The target is a CpXC domain-containing protein from Eubacteriales. The site in question spans short helices, a strand and neighbouring loops, and mixes charged with nonpolar side chains.

Target sequence: MCKNCGQIHFYDRFRSTLQYSHEISKIRGLVDCGDMVVESGTIPLEEVRGEIRGYFRHEVRCTICGQRFAVWLDTSDGSGGLSPLN

The binder is an antibody Fv, with VH and VL each numbered sequentially.

Starting design: VH: QVQLVQSGGEVKKPGASVKVSCKASGYGATLKGISWVRQAPGQGLEWMGWIDADSGDTNYEQKFQGRVTMTTDTSTGTAYMELRSLTSDDTAVYYCARIPIHDDGSPIRLAMFVWGQGTTVTVSS VL: DIQLTQSPDSLAVSLGERATINCKSSQSLFSSDLGKNVLAWYQQKPGQPPKLLIYWASTRKSGVPDRFSGSGSGTDFTLTISSLQAEDVAVYYCQQSYSDLWTFGGGTKVDIK

Folding the sequences together gives this model.
Amino acid sequence: MCKNCGQIHFYDRFRSTLQYSHEISKIRGLVDCGDMVVESGTIPLEEVRGEIRGYFRHEVRCTICGQRFAVWLDTSDGSGGLSPLN
Amino acid sequence: QVQLVQSGGEVKKPGASVKVSCKASGYGATLKGISWVRQAPGQGLEWMGWIDADSGDTNYEQKFQGRVTMTTDTSTGTAYMELRSLTSDDTAVYYCARIPIHDDGSPIRLAMFVWGQGTTVTVSS
Amino acid sequence: DIQLTQSPDSLAVSLGERATINCKSSQSLFSSDLGKNVLAWYQQKPGQPPKLLIYWASTRKSGVPDRFSGSGSGTDFTLTISSLQAEDVAVYYCQQSYSDLWTFGGGTKVDIK
Repeated sequence: MCKNCGQIHFYDRFRSTLQYSHEISKIRGLVDCGDMVVESGTIPLEEVRGEIRGYFRHEVRCTICGQRFAVWLDTSDGSGGLSPLN
Repeated sequence: QVQLVQSGGEVKKPGASVKVSCKASGYGATLKGISWVRQAPGQGLEWMGWIDADSGDTNYEQKFQGRVTMTTDTSTGTAYMELRSLTSDDTAVYYCARIPIHDDGSPIRLAMFVWGQGTTVTVSS
Repeated sequence: DIQLTQSPDSLAVSLGERATINCKSSQSLFSSDLGKNVLAWYQQKPGQPPKLLIYWASTRKSGVPDRFSGSGSGTDFTLTISSLQAEDVAVYYCQQSYSDLWTFGGGTKVDIK
């Protein structure tokens, strides 16, 4: 993985909505500066803020090496994660 | 959020030099690559060149070749653009802008995503 | 050097109507390696730095309202504002980073009629 992608940690499940919020905030910063782009999402990435409630999924791509990632959370059952995509 | 904060405005005499700084700040702030763009009063945008912050490699627009030097200080996260032998035609606002860079140090064919606030340089005769 | 020619130089459009800005390149901006046309659009309001709107000719930067769209390929590109708002009064620039020597178009000033 490139230096940019090496900052991304994978999760089978987030420990809390706070952990999800931290990872989303990191991804948002990378998107804002052009180091990643959003390919799809349930809502605009910039609207994931405040009280985290519902289902969120975003697919992003590293602009440096092209590696794709999915990040998601479902607060109804506590499922979620961050994983690479092929 | 990465932000670029530039040094303050300057007034110079013809023949002098100016050195403008551009500091990256914010979470995860790194320079990556910095492009410099200027804008004379009432005129359009003019690209001057870019620098790779890691390698120090530069690419200058032909009209500035020999008069411009772009450098970085990675320990402080600061880029510099020095323009020498100033004339009144160099009166402009000077912007820095962050550009994505490949791992091999080459610019990605993208765009300028984050811009500094601009530095006004006035060259009075 | 790749020259970018914008038209018109200035444009007055009624609030809520469509504004169309053209950018013509002296040579193709299509990168076969990327599968993208390497052209960007910026908005600049007085006293502010430029703000990126569109890259790769048609990809909207995150957070940019969807009334802004880019189209075109090869040498001919268009920025469209589908329903002009008061806050869209600005100068708009196209820019290519296809070559090693980057260039901007001359700009198009958009005003409310």

All structures and binding outcomes here are computed estimates, and none has been measured. Each design is compared with the baseline, the best design up to that point.

## Design 1: VL S62→M

Q: Does VL S62→M make the binder less effective in the model?

A: No, it is predicted to be far more effective. The starting design has no reliable placement on the target. Now VL M62, in CDR-L2, rests against target R28, V31, D32, L45 and E46. Its flexible, nonpolar side chain probably anchors the binder on V31, L45 and the carbon portions of the charged residues. This becomes the baseline.

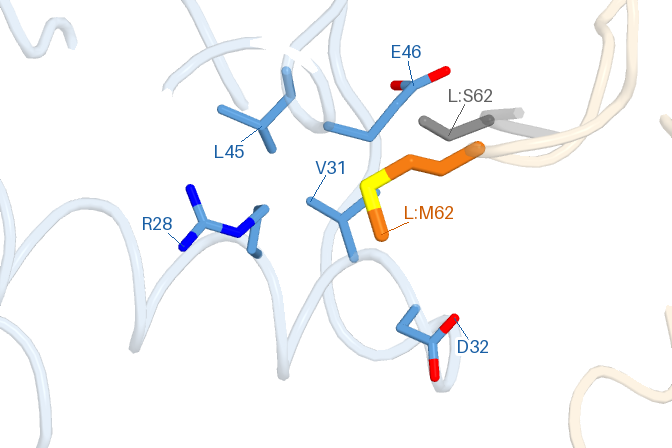
VL S62→M by target R28, V31, D32, L45 and E46, with the old side chain gray, the new one orange and target residues blue. Only one of the repeated predictions is pictured each time, with dashes for its possible hydrogen bonds; the text follows the consensus of the predictions, so the two can differ.

## Design 2: VH R98→E

Q: Could you tell me whether VH R98→E is likely to hurt the interaction?

A: Yes, it is predicted to hurt badly. VH R98, in CDR-H3, forms a salt bridge with target D35, touches C33 and hydrogen-bonds to its backbone. With glutamate, no dependable pose emerges, plausibly because acid would face acid. The baseline stands.

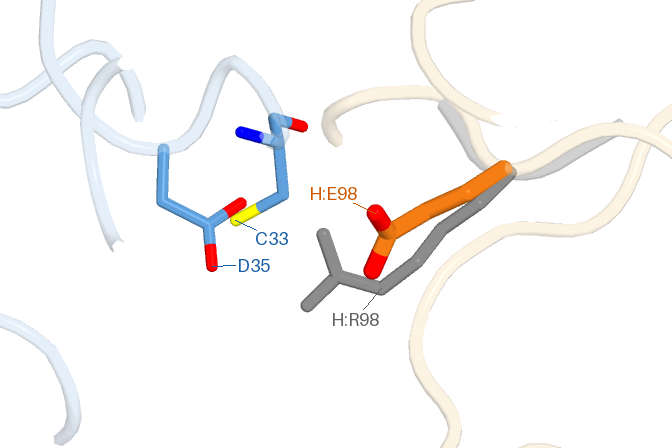
VH R98→E, overlaid on the earlier pose, by target C33 and D35.

## Design 3: VH L110→M

Q: Is VH L110→M predicted to improve on the baseline?

A: Yes, the model sees an improvement. Both side chains lie against target T63 from CDR-H3, though the more flexible methionine may fit better. VH D103 gains a hydrogen bond to the target K3 backbone and VL K61 meets target D32, while VH H102 loses its bond to the target I64 backbone. The swap is kept.

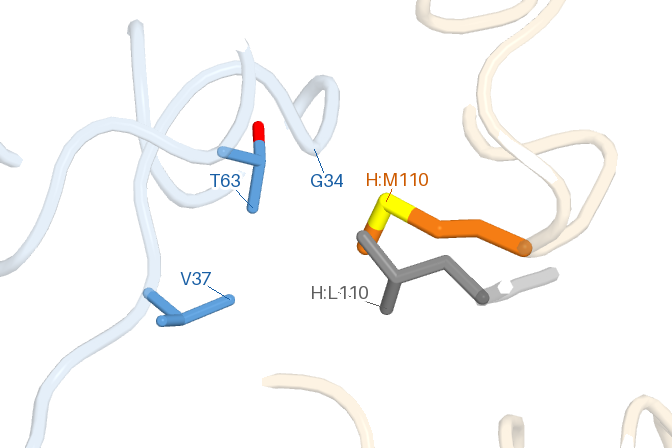
VH L110→M by target G34, V37 and T63.

## Design 4: VH P100→G

Q: Is VH P100→G likely to make the binder stickier?

A: No, predicted binding is about unchanged. The CDR-H3 proline sits against target G34, whereas glycine makes no lasting contact. Other contacts with target K3, D32 and C33 also lapse, so the contacts do not explain the tie. Proline stays.

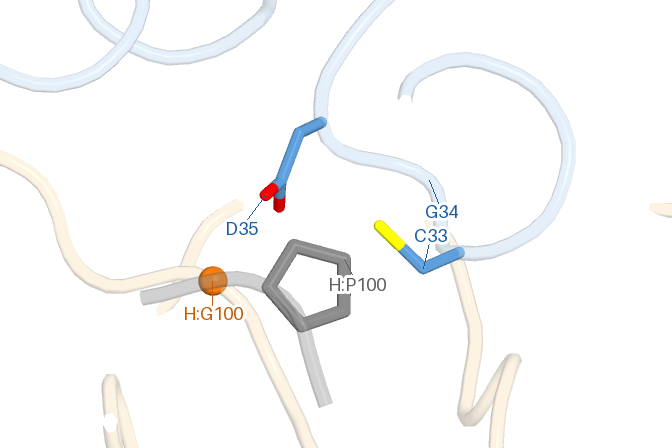
VH P100→G by target C33, G34 and D35.

## Design 5: VH Y27→F and VH I108→Y

Q: I'm worried VH Y27→F with VH I108→Y might wreck binding. Should I be?

A: Yes, binding is predicted to worsen. In CDR-H1, phenylalanine still touches target K26 but lacks the hydroxyl and loses tyrosine's hydrogen bond and packing with target H22. In CDR-H3, bulky VH Y108 keeps target T63 but leaves I64. Either swap could be responsible, and neither is kept.

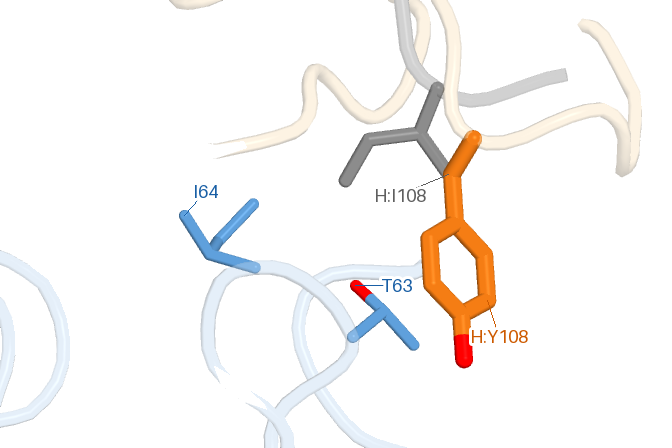
VH I108→Y by target T63 and I64.

## Design 6: VH I108→M and VL Y55→N

Q: Do VH I108→M and VL Y55→N make the binder less effective?

A: Yes, less effective by prediction. Methionine only grazes target T63 and I64, where isoleucine nestles. In the VL framework, small, polar asparagine gives up the ring's contact with target V37. The two effects cannot be separated, and the baseline stands.

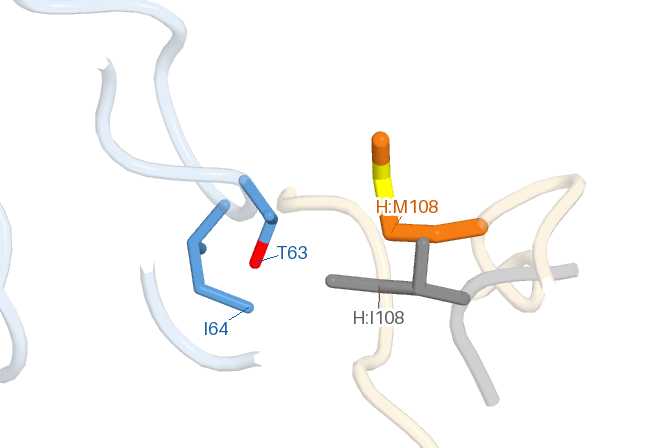
VH I108→M by target T63 and I64.

## Design 7: VL M62→S

Q: Would you expect VL M62→S to hurt the interaction?

A: Yes, it likely does. Serine hydrogen-bonds to target E46 but gives up methionine's broad packing, and VL K61 loses its salt bridge to target D32. New VH contacts with target S25, G29 and D32 apparently cannot compensate. Methionine stays.

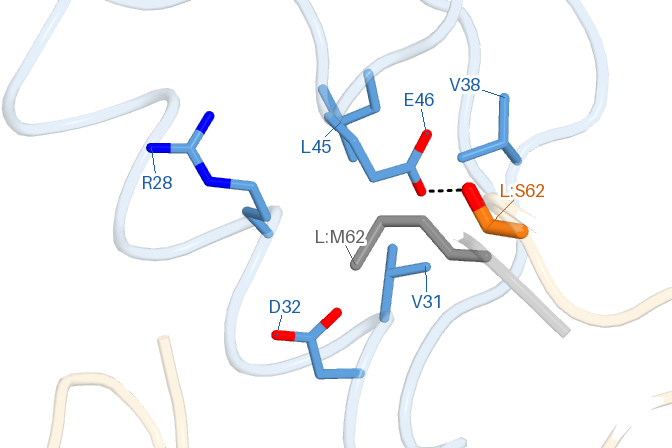
VL M62→S by target R28, V31, D32, V38, L45 and E46.

## Design 8: VH I108→V

Q: Is VH I108→V predicted to improve on the baseline?

A: Yes, it is a predicted improvement. Valine touches target T63 and I64 more lightly than isoleucine, yet VH H102 regains its hydrogen bond to the I64 backbone. A smaller nonpolar side chain may let the loop settle better. This is the new baseline.

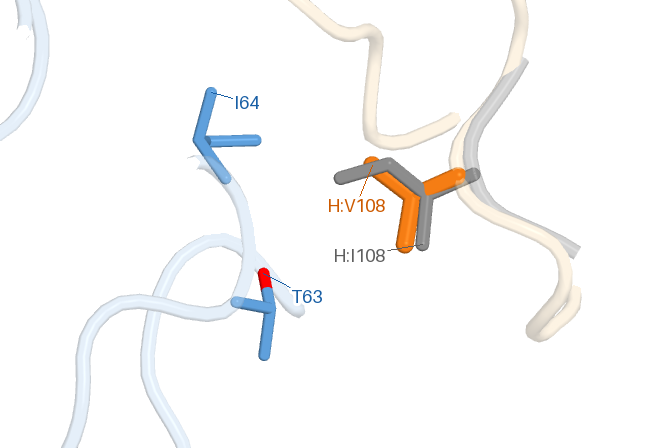
VH I108→V by target T63 and I64.

## Design 9: VH M110→Q and VH F113→N

Q: Are VH M110→Q and VH F113→N likely to make the binder stickier?

A: No, likely far less sticky. In the baseline's CDR-H3, methionine covers target G34 and T63, and phenylalanine covers C33 and G34. Glutamine merely brushes its neighbours, and asparagine keeps only C33. Polar amides probably suit this surface poorly, though neither swap is isolated. Both are dropped.

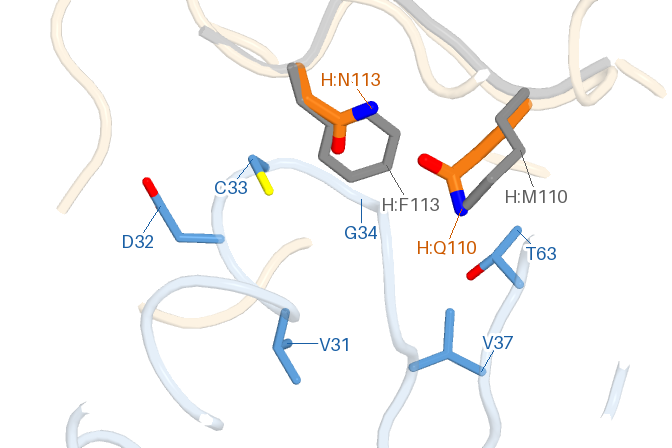
VH M110→Q and VH F113→N by target V31, D32, C33, G34, V37 and T63.

## Design 10: VH D103→V

Q: Should I worry about VH D103→V?

A: Yes, binding is predicted to worsen. The CDR-H3 aspartate sits loosely near target C2, K3 and I64. Valine packs against target I64 and C65, but VH H102 loses its backbone bond. Aspartate's charge may be useful near target K3, and it stays.

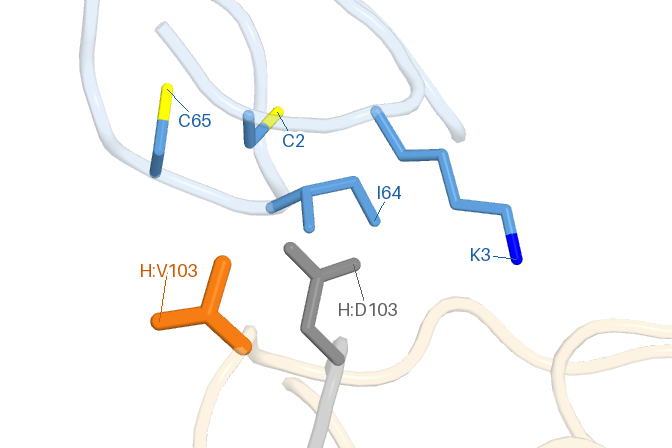
VH D103→V by target C2, K3, I64 and C65.

## Design 11: VH V108→R

Q: Does VH V108→R make the binder less effective?

A: Yes, the model finds it less effective. Arginine replaces valine's light contact with target T63 and I64 by packing on T63 and hydrogen-bonding to its backbone. However, VH H102 loses its bond to target I64, perhaps because the long side chain shifts the loop. Valine stays.

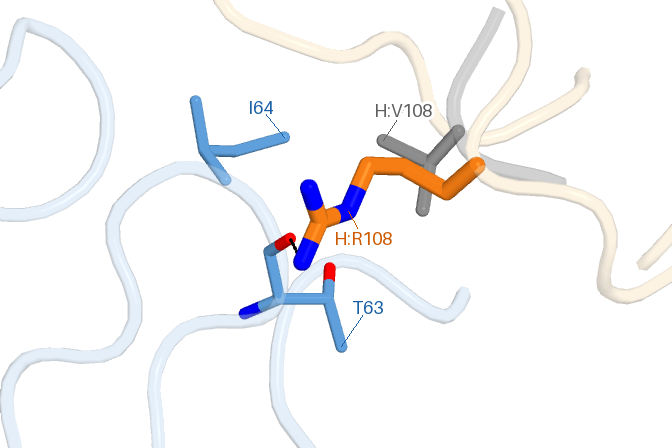
VH V108→R by target T63 and I64.

## Design 12: VL M62→S

Q: With VH V108 in place, could you tell me whether VL M62→S is likely to hurt?

A: Yes, it likely hurts here too. Again a hydrogen bond to target E46 replaces packing across the patch around V31 and L45, and VL Y55 also leaves target V37. Covering this patch seems worth more than the bond. The baseline stands.

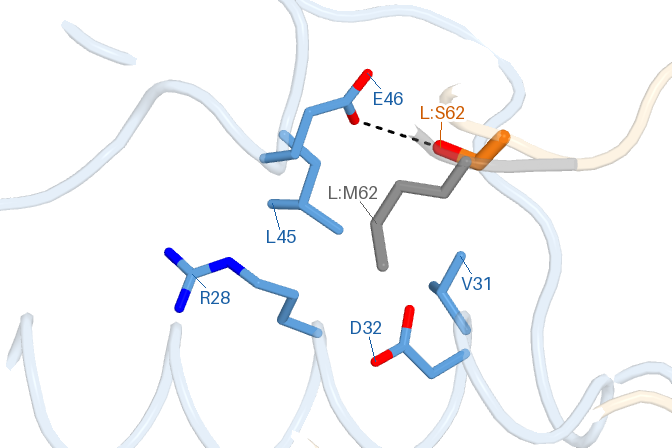
VL M62→S by target R28, V31, D32, L45 and E46.

## Design 13: VH V108→S and VH M110→V

Q: Are VH V108→S and VH M110→V predicted to improve on the baseline?

A: No, they are predicted to be a large step backward. Serine, like valine, only skims target T63 and I64, but is polar. Short VH V110 loses target G34 and scarcely reaches T63. Lost nonpolar coverage at either position could be the cause. Neither swap is kept.

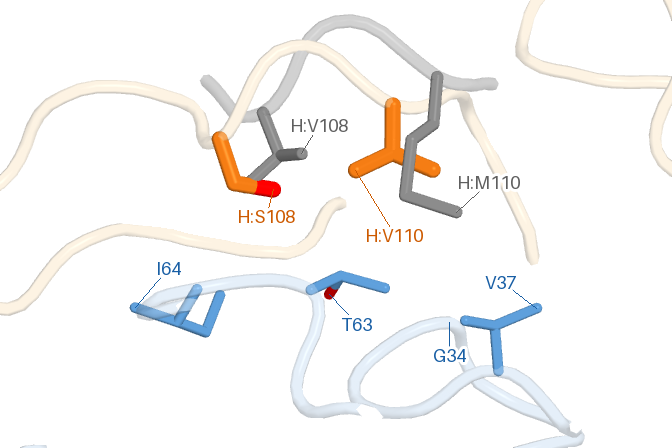
VH V108→S and VH M110→V by target G34, V37, T63 and I64.

## Design 14: VH D103→G and VH V108→T

Q: Are VH D103→G and VH V108→T likely to make the binder stickier?

A: No, likely much less sticky, despite a new salt bridge from VH K32 to target D35. Glycine loses aspartate's light contact with target C2 and K3 and may loosen the loop. Threonine, a polar counterpart of valine, loses target I64. Their shares are unclear, and both are dropped.

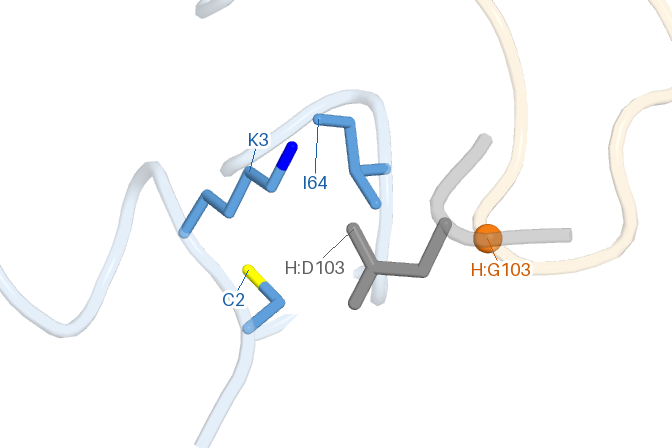
VH D103→G by target C2, K3 and I64.

## Design 15: VL Y55→R

Q: Might VL Y55→R wreck binding?

A: It is predicted to weaken it. Tyrosine lies against target V37, while arginine hardly meets it, and VH H102 loses its bond to target I64. A ring probably suits nonpolar V37 better than a charged chain does. The baseline stands.

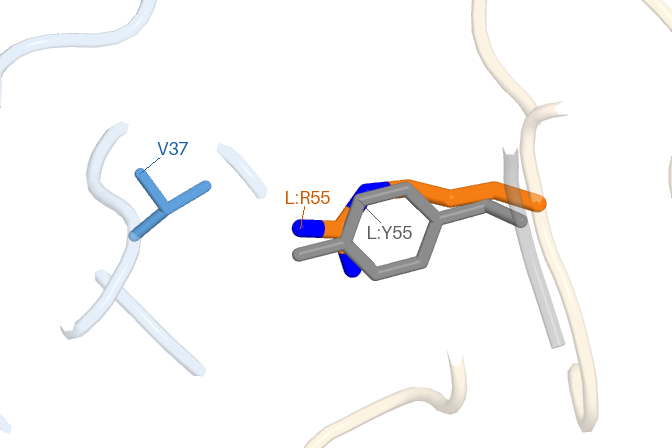
VL Y55→R by target V37.

## Design 16: VH H102→R and VL Y55→F

Q: Do VH H102→R and VL Y55→F make the binder less effective?

A: No, more effective by prediction. Phenylalanine keeps the ring on target V37, and VL K61 gains a hydrogen bond to the target D32 backbone. In CDR-H3, arginine gives up histidine's packing and backbone bond with target I64, so that bond is apparently dispensable. Neither swap can be credited alone, and both enter the baseline.

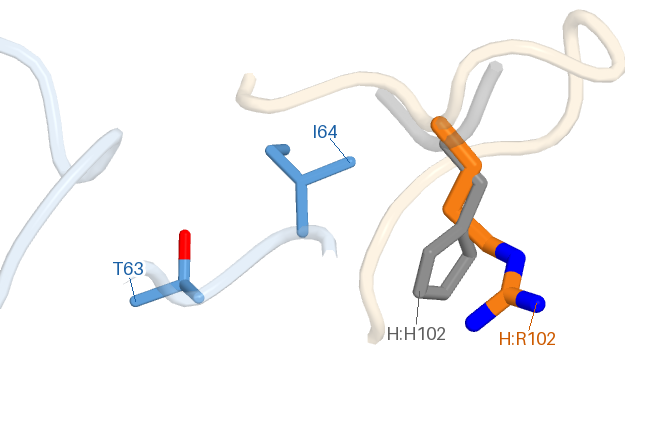
VH H102→R by target T63 and I64.

## Design 17: VH F113→D

Q: Would you let me know whether VH F113→D is likely to hurt the interaction?

A: Yes, it is predicted to hurt severely. Phenylalanine covers target C33 and G34, and with aspartate the model finds no reliable pose. The swap removes a nonpolar ring and probably brings negative charge near target D32 and D35. Phenylalanine stays.

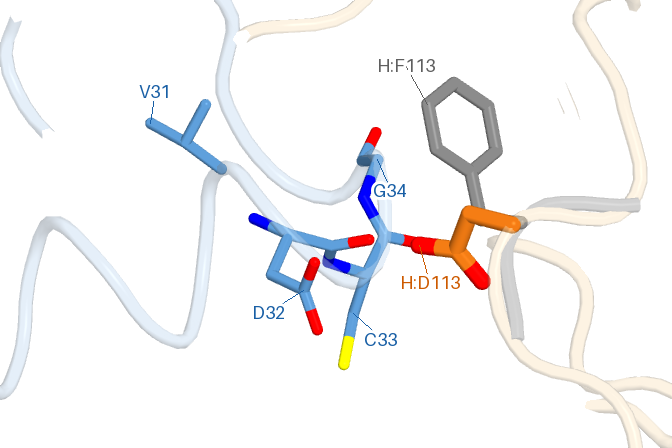
VH F113→D, overlaid on the earlier pose, by target V31, D32, C33 and G34.

## What the target wants

Design 16 is the best overall, with a confidently modelled interface and far better predicted binding than the start. It carries VH H102→R, I108→V and L110→M, plus VL Y55→F and S62→M.

Final design: VH: QVQLVQSGGEVKKPGASVKVSCKASGYGATLKGISWVRQAPGQGLEWMGWIDADSGDTNYEQKFQGRVTMTTDTSTGTAYMELRSLTSDDTAVYYCARIPIRDDGSPVRMAMFVWGQGTTVTVSS VL: DIQLTQSPDSLAVSLGERATINCKSSQSLFSSDLGKNVLAWYQQKPGQPPKLLIFWASTRKMGVPDRFSGSGSGTDFTLTISSLQAEDVAVYYCQQSYSDLWTFGGGTKVDIK

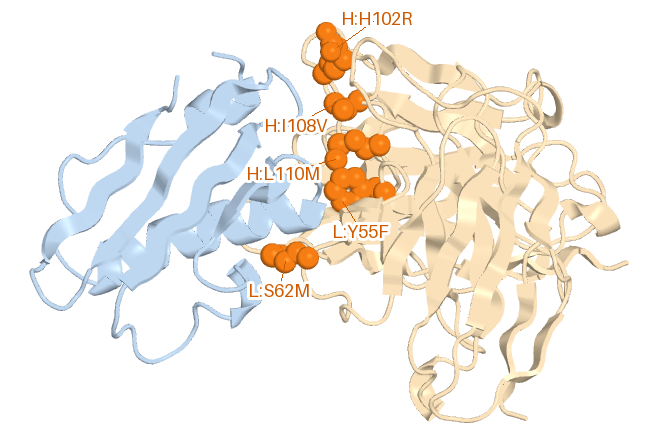
The final complex, with the target pale blue, the binder pale orange and side chains that differ from the start as orange spheres.

The predictions favor nonpolar cover flanked by positive charge. VL M62 spreads over the patch around target V31 and L45, and VH F113 covers target C33 and G34. Beside these, VH R98 pairs with target D35 and VL K61 with target D32.

They also favor methionine at VH 110 against target G34 and T63, compact valine at VH 108 by target I64, an aromatic ring at VL 55 on target V37, and aspartate at VH 103 near target K3. The proline at VH 100 appears to matter less.

The predictions argue against acids at VH 98 or 113, serine at VL 62, arginine at VH 108 or VL 55, and valine at VH 103. Polar or shortened replacements across VH 108, 110 and 113 also fare poorly, although that evidence comes mostly from paired swaps.